# A helical minibinder against a Segniliparus barstar-domain protein

The starting design was a 63-residue minibinder that lay with its second and third helices against a barstar (barnase inhibitor) domain-containing protein from Segniliparus. All structures and effects on binding here are computational predictions, not measurements.

Target sequence: MSEATREGSAFEILVGEPGHFDSSASLLAAEGNIVRFIRGHKAPTKAALLDEFAAALQFPFSFGHNWDALSDSLADLDWLGVAFGYYIVIWDADKFLAAEPEALETFVKIVQDANLTWANSQRKPFKVVLQVSQDKAEQVKAAWARVAGPIPAAAHDTGWD

Starting binder: SLLRLFRRLLEARSFDEFYDAYREFIAEYRRLAREGASEEDERLYQQALQMQRRWIEEEARRQ

The binder's Phe15, Phe18, Tyr19, Tyr22, Gln52 and Ile56 gathered around the target's Phe84, with Phe15, Ile56 and Glu59 touching nearby Val82. Binder Tyr22, Ile26, Arg30, Tyr45 and Leu49 surrounded target Glu31, while binder Asp20 formed a salt bridge with target Arg123.

## Around the target's Phe84 and Glu31

The first trial, Y19S, was predicted to boost binding greatly. Tyr19 had rested on target Phe84, Arg123 and Lys124 and made backbone hydrogen bonds there, whereas serine touched only Phe84. Fewer contacts did better, perhaps because the ring had crowded this spot. The variant became the running best.

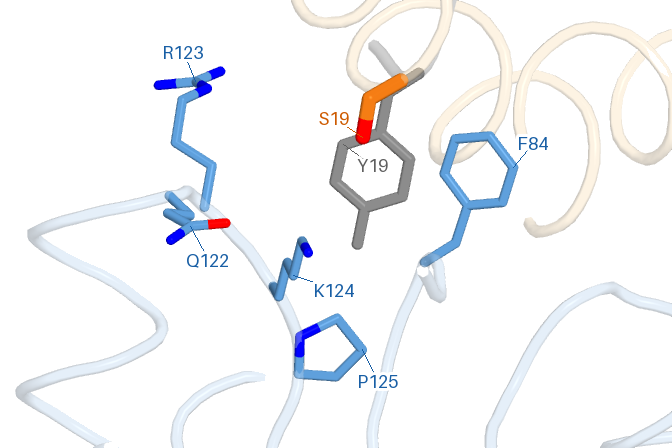
Y19S beside target Phe84, Arg123 and Lys124, with the old side chain gray, the new one orange and target residues blue. Only one of the repeated predictions is pictured each time, with dashes for its possible hydrogen bonds; some don't hold up in repeat predictions, and the text doesn't count them.

With F15Y+R23K+Q52R+A60V, predicted affinity fell sharply. The binder could not be placed reliably, so its new contacts were unknown. Adding a hydroxyl and a charge where Phe15 and Gln52 had met the target's nonpolar Phe84 may have been costly.

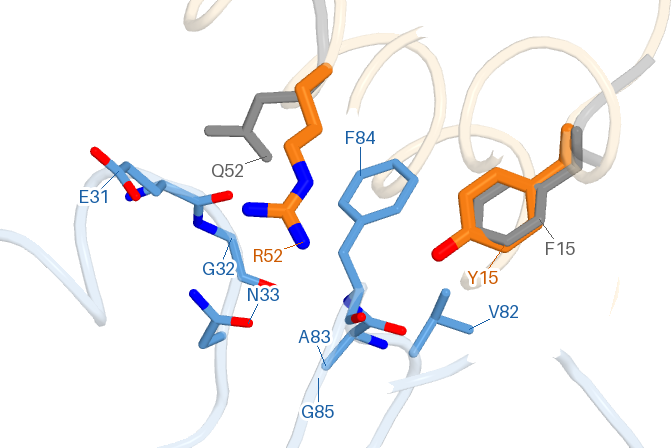
Q52R and F15Y, overlaid on the earlier pose, near target Glu31, Val82 and Phe84.

Y22L+Y45T+L49S was predicted to be very damaging and gave no dependable bound structure. All three original residues had lain against target Glu31, the tyrosines also donating hydrogen bonds, so shortening them together plausibly stripped its cover.

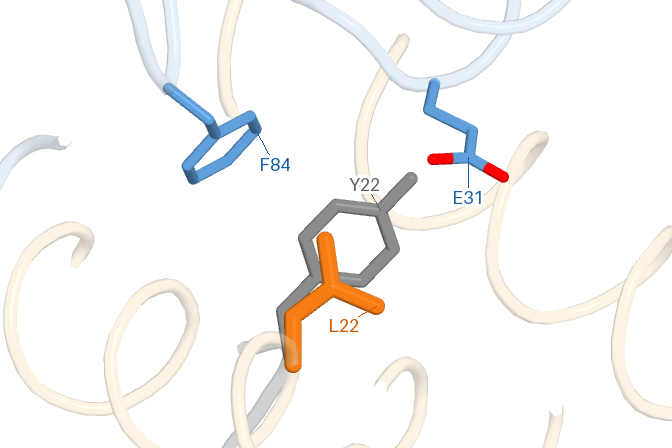
Y22L, overlaid on the earlier pose, with target Glu31 and Phe84.

I26M+Q52T+E59F was predicted to diminish binding greatly, leaving the placement uncertain. Gln52 had hydrogen-bonded to the backbone of target Ala30, a reach threonine might lack, but the contacts with target Glu31 and Val82 were altered too.

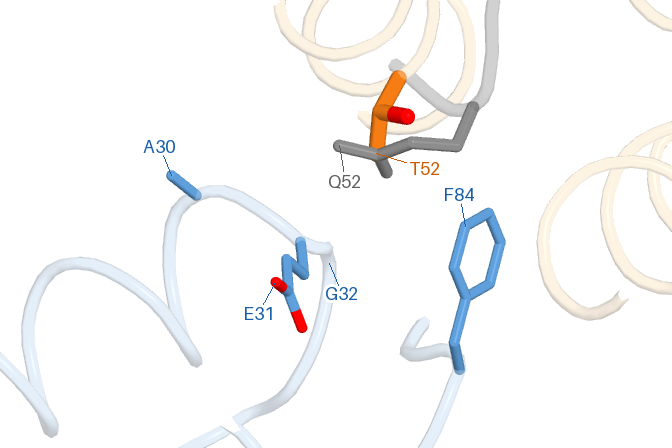
Q52T with target Ala30, Glu31 and Phe84.

Predicted affinity dropped steeply with F15H+F18Y+I56Q+E59R, and no credible complex emerged. Polar groups replaced the hydrocarbon side chains of Phe15, Phe18 and Ile56, probably a poor match for the target's greasy Val82 and Phe84.

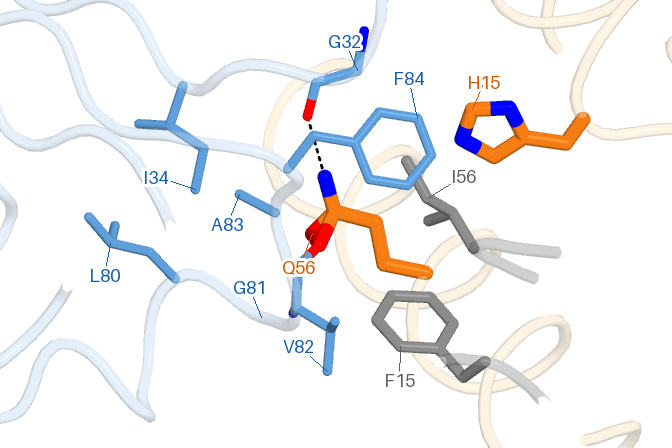
I56Q and F15H around target Val82, Ala83 and Phe84.

## Along the binder's second and third helices

Y29R+E42K+I56L was predicted to be advantageous, and the binder shifted on the target. Tyr29 and Glu42 had made no lasting contact. Arg29 now formed salt bridges with target Glu31 and Asp157 and, like Lys42, leaned on target Trp160, which binder Leu2, Ala37 and Asp41 also reached. Leu56 kept isoleucine's contacts and added target Ala83, while binder Arg30 left target Leu27. Positive charge likely suited this acidic region, though no replacement could take sole credit. All three entered the running best.

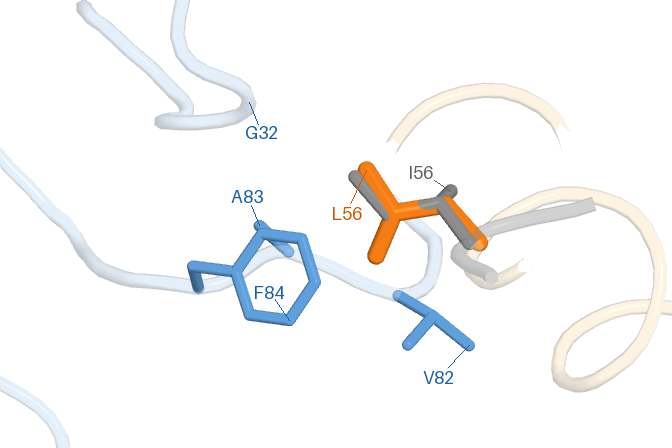
I56L against target Gly32, Val82, Ala83 and Phe84.

S19Q+R23Q+Q46R was predicted to be tolerated, with binding about unchanged. Gln19 reached beyond serine to hydrogen-bond with the backbone of target Phe84 and Arg123. Gln23 removed a positive charge beside Arg123 and moved its backbone hydrogen bond from that residue to Phe84, while Arg46 stayed clear of the target. The added contacts brought no net gain, and the running best stood.

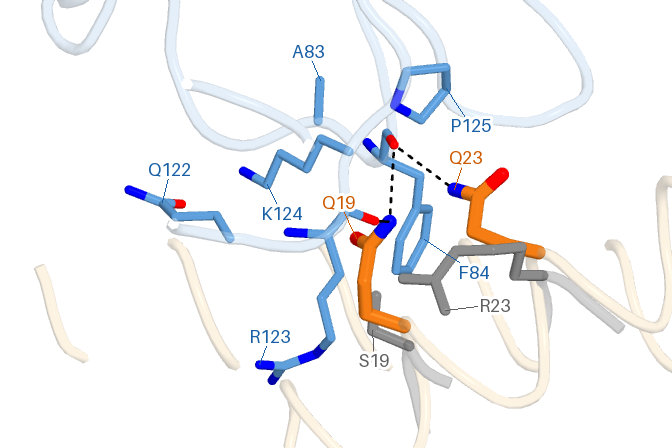
S19Q and R23Q beside target Phe84, Arg123, Lys124 and Pro125.

For F18L+I26F+R30H, predicted affinity fell heavily and the binding position was unresolved. Histidine, shorter and mostly neutral, would struggle to reproduce Arg30's salt bridges with target Glu31 and Asp157. Reshaping the neighbours of target Phe84 and Glu31 may also have hurt.

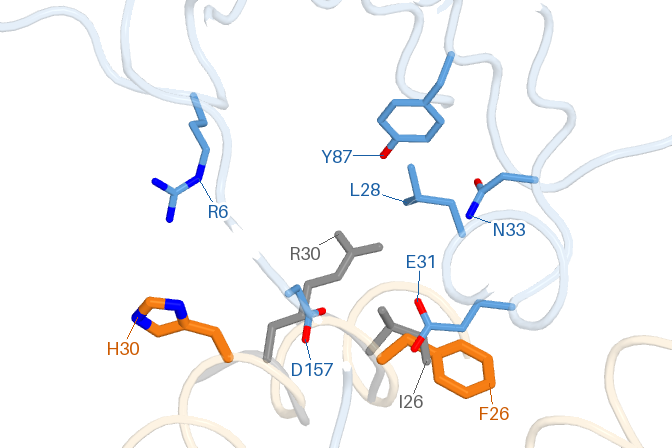
R30H and I26F, overlaid on the earlier pose, near target Glu31 and Asp157.

R29M+A33L+D41V+Q63W was predicted to diminish binding substantially. Met29 lost arginine's salt bridges, and binder positions 2, 29 and 41 all let go of target Trp160. New packing of Leu33 on Trp160 and Trp63 on target Val82 apparently could not compensate.

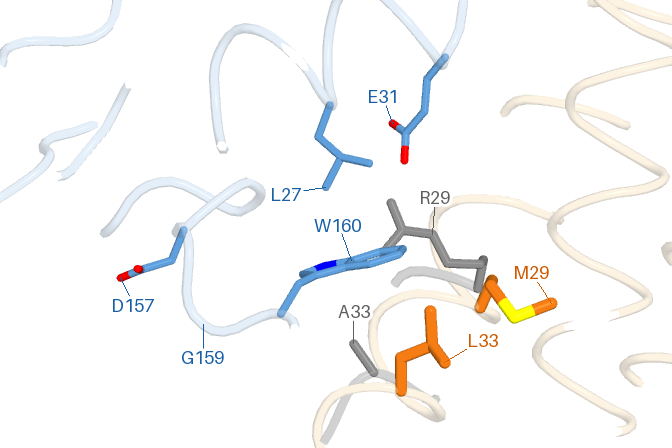
R29M and A33L near target Glu31, Asp157 and Trp160.

R29H+R30W+A37D was predicted to be severely damaging, with no trustworthy placement. It removed both arginines paired with target Glu31 and Asp157 and put an acid where Ala37 had touched target Trp160, probably spoiling the charge match.

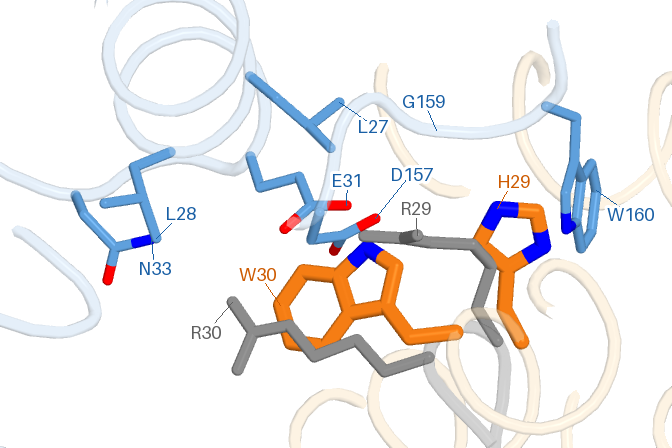
R30W and R29H, overlaid on the earlier pose, near target Glu31, Asp157 and Trp160.

## Packing against the target's Glu31 and Val82

I26V+A33S+E59D brought a large fall in predicted affinity. The shorter Val26 and Asp59 only grazed target Glu31 and Val82, respectively, and Ser33 remained marginal at target Trp160. Binder Leu56 also slipped off target Gly32 and Ala83, suggesting that even small trims could loosen the fit.

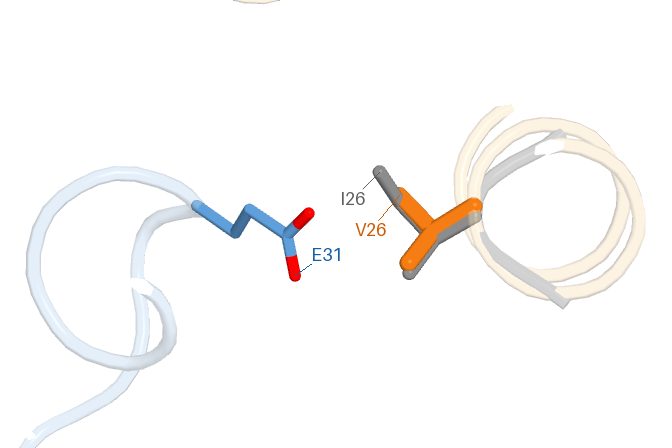
I26V beside target Glu31.

L49W was predicted to diminish binding greatly. Tryptophan traded leucine's packing on target Glu31 for a hydrogen bond to the backbone of target Ala30. Binder Leu56 lost target Gly32 and binder Arg23 no longer lay against target Arg123, as though the bulky ring had wedged the surfaces apart.

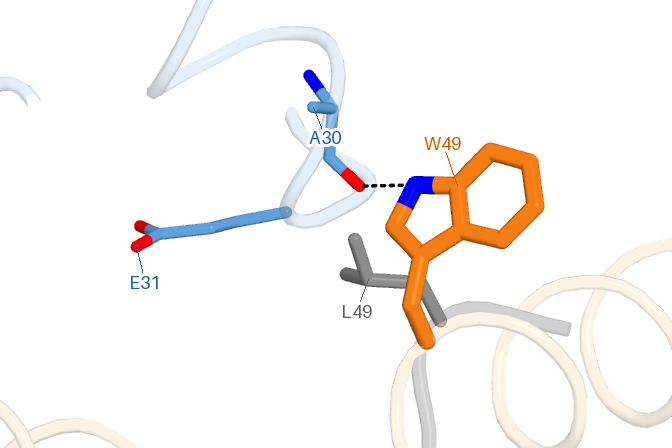
L49W with target Ala30 and Glu31.

Predicted affinity plunged with R23M+I26Q+R29Y+L56E, whose bound arrangement was indeterminate. Likely liabilities included losing Arg29's salt bridges and placing a carboxylate where Leu56 had met target Val82 and Phe84.

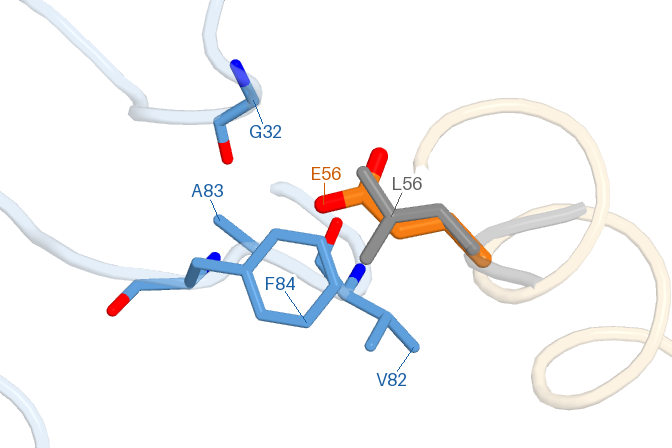
L56E, overlaid on the earlier pose, with target Gly32, Val82, Ala83 and Phe84.

L2F+Y22N+I26Y+A37V was predicted to be highly damaging and yielded no reliable complex. It exchanged Tyr22 and Ile26, both against target Glu31, and enlarged two residues touching target Trp160. Crowding was possible, but the cause could not be isolated.

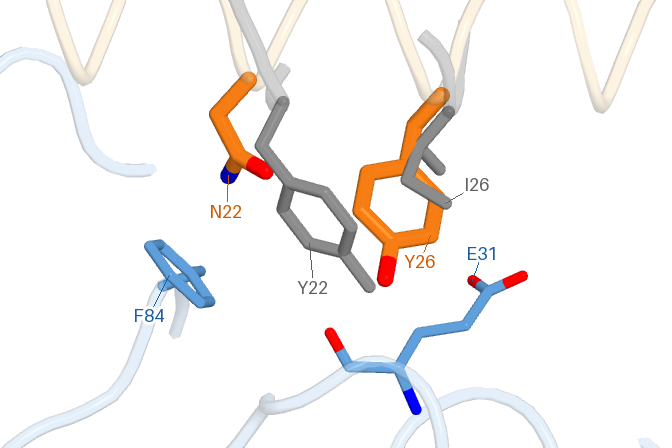
I26Y and Y22N, overlaid on the earlier pose, near target Glu31 and Phe84.

## Both flanks of the target's Phe84

With S19F+A33Q+K42F, predicted affinity fell a long way. The binder moved, and none of the new residues held a stable contact where their predecessors had touched target Phe84 or Trp160. Binder Tyr22 and Ile26 also stopped packing against target Glu31. The result fitted the idea that a ring crowded position 19, without proving it.

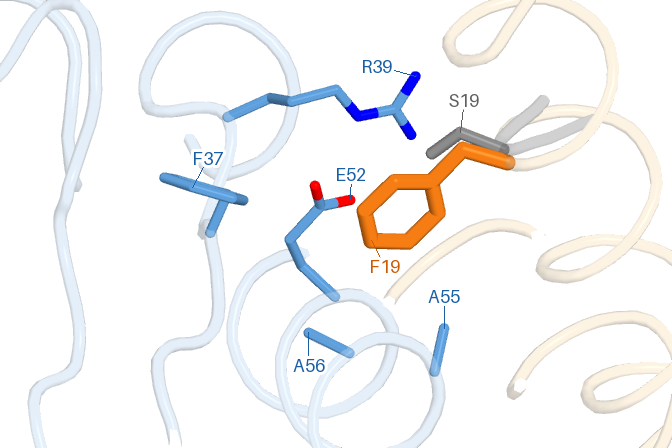
S19F, with the old binder overlaid on the new pose, near target Phe37, Arg39 and Glu52.

L56D was predicted to diminish binding drastically, and no convincing placement remained. Leucine had covered target Gly32, Val82, Ala83 and Phe84. A short, charged aspartate would presumably lose that packing and pay to shed its water against a nonpolar surface.

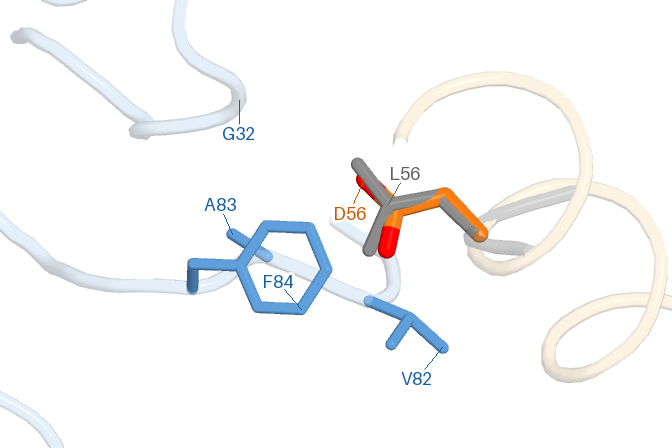
L56D, overlaid on the earlier pose, with target Gly32, Val82, Ala83 and Phe84.

I26A+L49F+L56F was predicted to be strongly damaging, again without a dependable structure. Alanine offered less to target Glu31, while rings replaced the leucines on Glu31 and the target's Val82 patch. Everything stayed nonpolar, which suggested that shape mattered too.

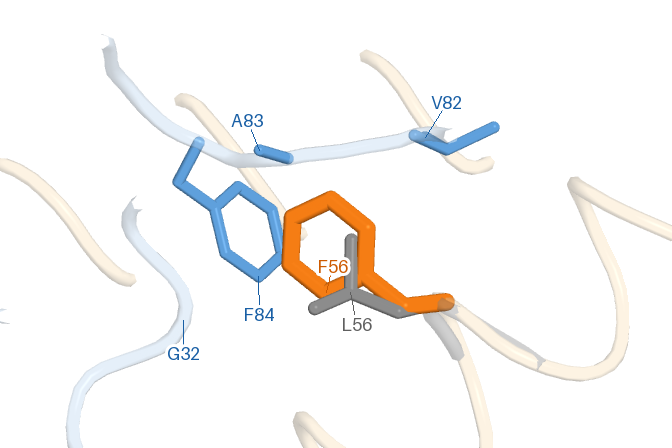
L56F, overlaid on the earlier pose, with target Gly32, Val82, Ala83 and Phe84.

Predicted affinity rose with D16E+S19Q+Y22N+R23Q. Gln19 added packing on target Lys124 and a hydrogen bond to the backbone of target Gln122. Gln23 kept arginine's backbone hydrogen bond to target Arg123 without the like-charge clash, and Glu16 newly brushed Arg123. Asn22 gave up tyrosine's hold on target Glu31 and scarcely reached Phe84. Elsewhere, binder Ala33 gained target Gly159, Arg30 lost its bridge to Glu31, and Leu2 and Asp41 left target Trp160. The glutamines had appeared earlier without net benefit, so D16E or Y22N may have mattered, though the contacts did not show how. All four were kept.

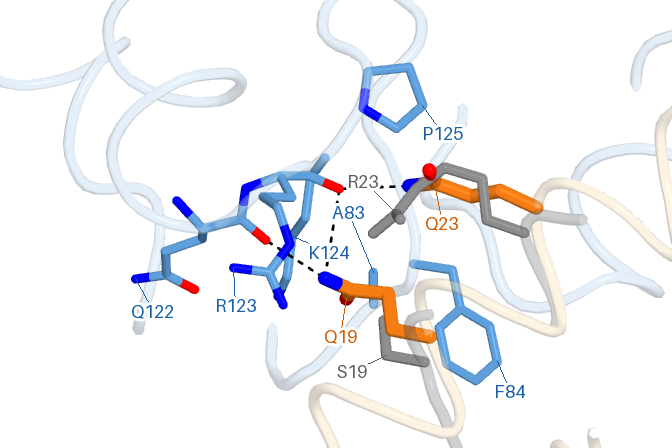
S19Q and R23Q with target Phe84, Gln122, Arg123 and Lys124.

## What the target wants from a binder

The best design overall carried D16E+Y19Q+Y22N+R23Q+Y29R+E42K+I56L. It had a confidently modelled interface and was predicted to bind far better than the start.

Final binder: SLLRLFRRLLEARSFEEFQDANQEFIAERRRLAREGASEEDKRLYQQALQMQRRWLEEEARRQ

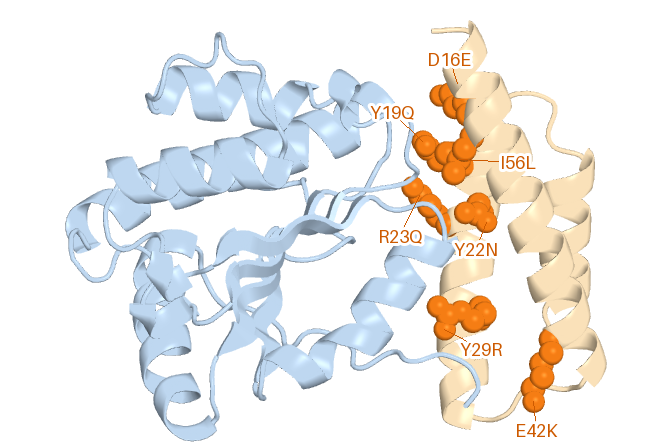
The whole final complex, with the target pale blue, the binder pale orange and side chains differing from the start as orange spheres.

The predictions favored nonpolar cover for the target's Val82, Ala83 and Phe84, supplied by binder Phe15, Phe18 and Leu56, with Gln52 and Glu59 alongside. Near target Gln122 to Lys124, they favored serine or glutamine at binder position 19. Binder Asp20 paired with target Arg123, and neutral Gln23 served beside it.

Target Glu31 was best covered by binder Ile26, Tyr45 and Leu49, whereas Tyr22 could be given up in the right company. The favored designs offered positive charge to the target's acids, with Arg29 bridging Glu31 and Asp157 and Arg30 bridging Asp157. Binder Arg29, Ala37, Lys42 and Tyr45 packed against target Trp160.

The clearest things to avoid, each predicted from a single replacement, were tyrosine at binder position 19, tryptophan at 49 and aspartate at 56. The predictions also disfavored every variant that replaced Ile26 or removed Arg29 or Arg30, although those changes always came with others.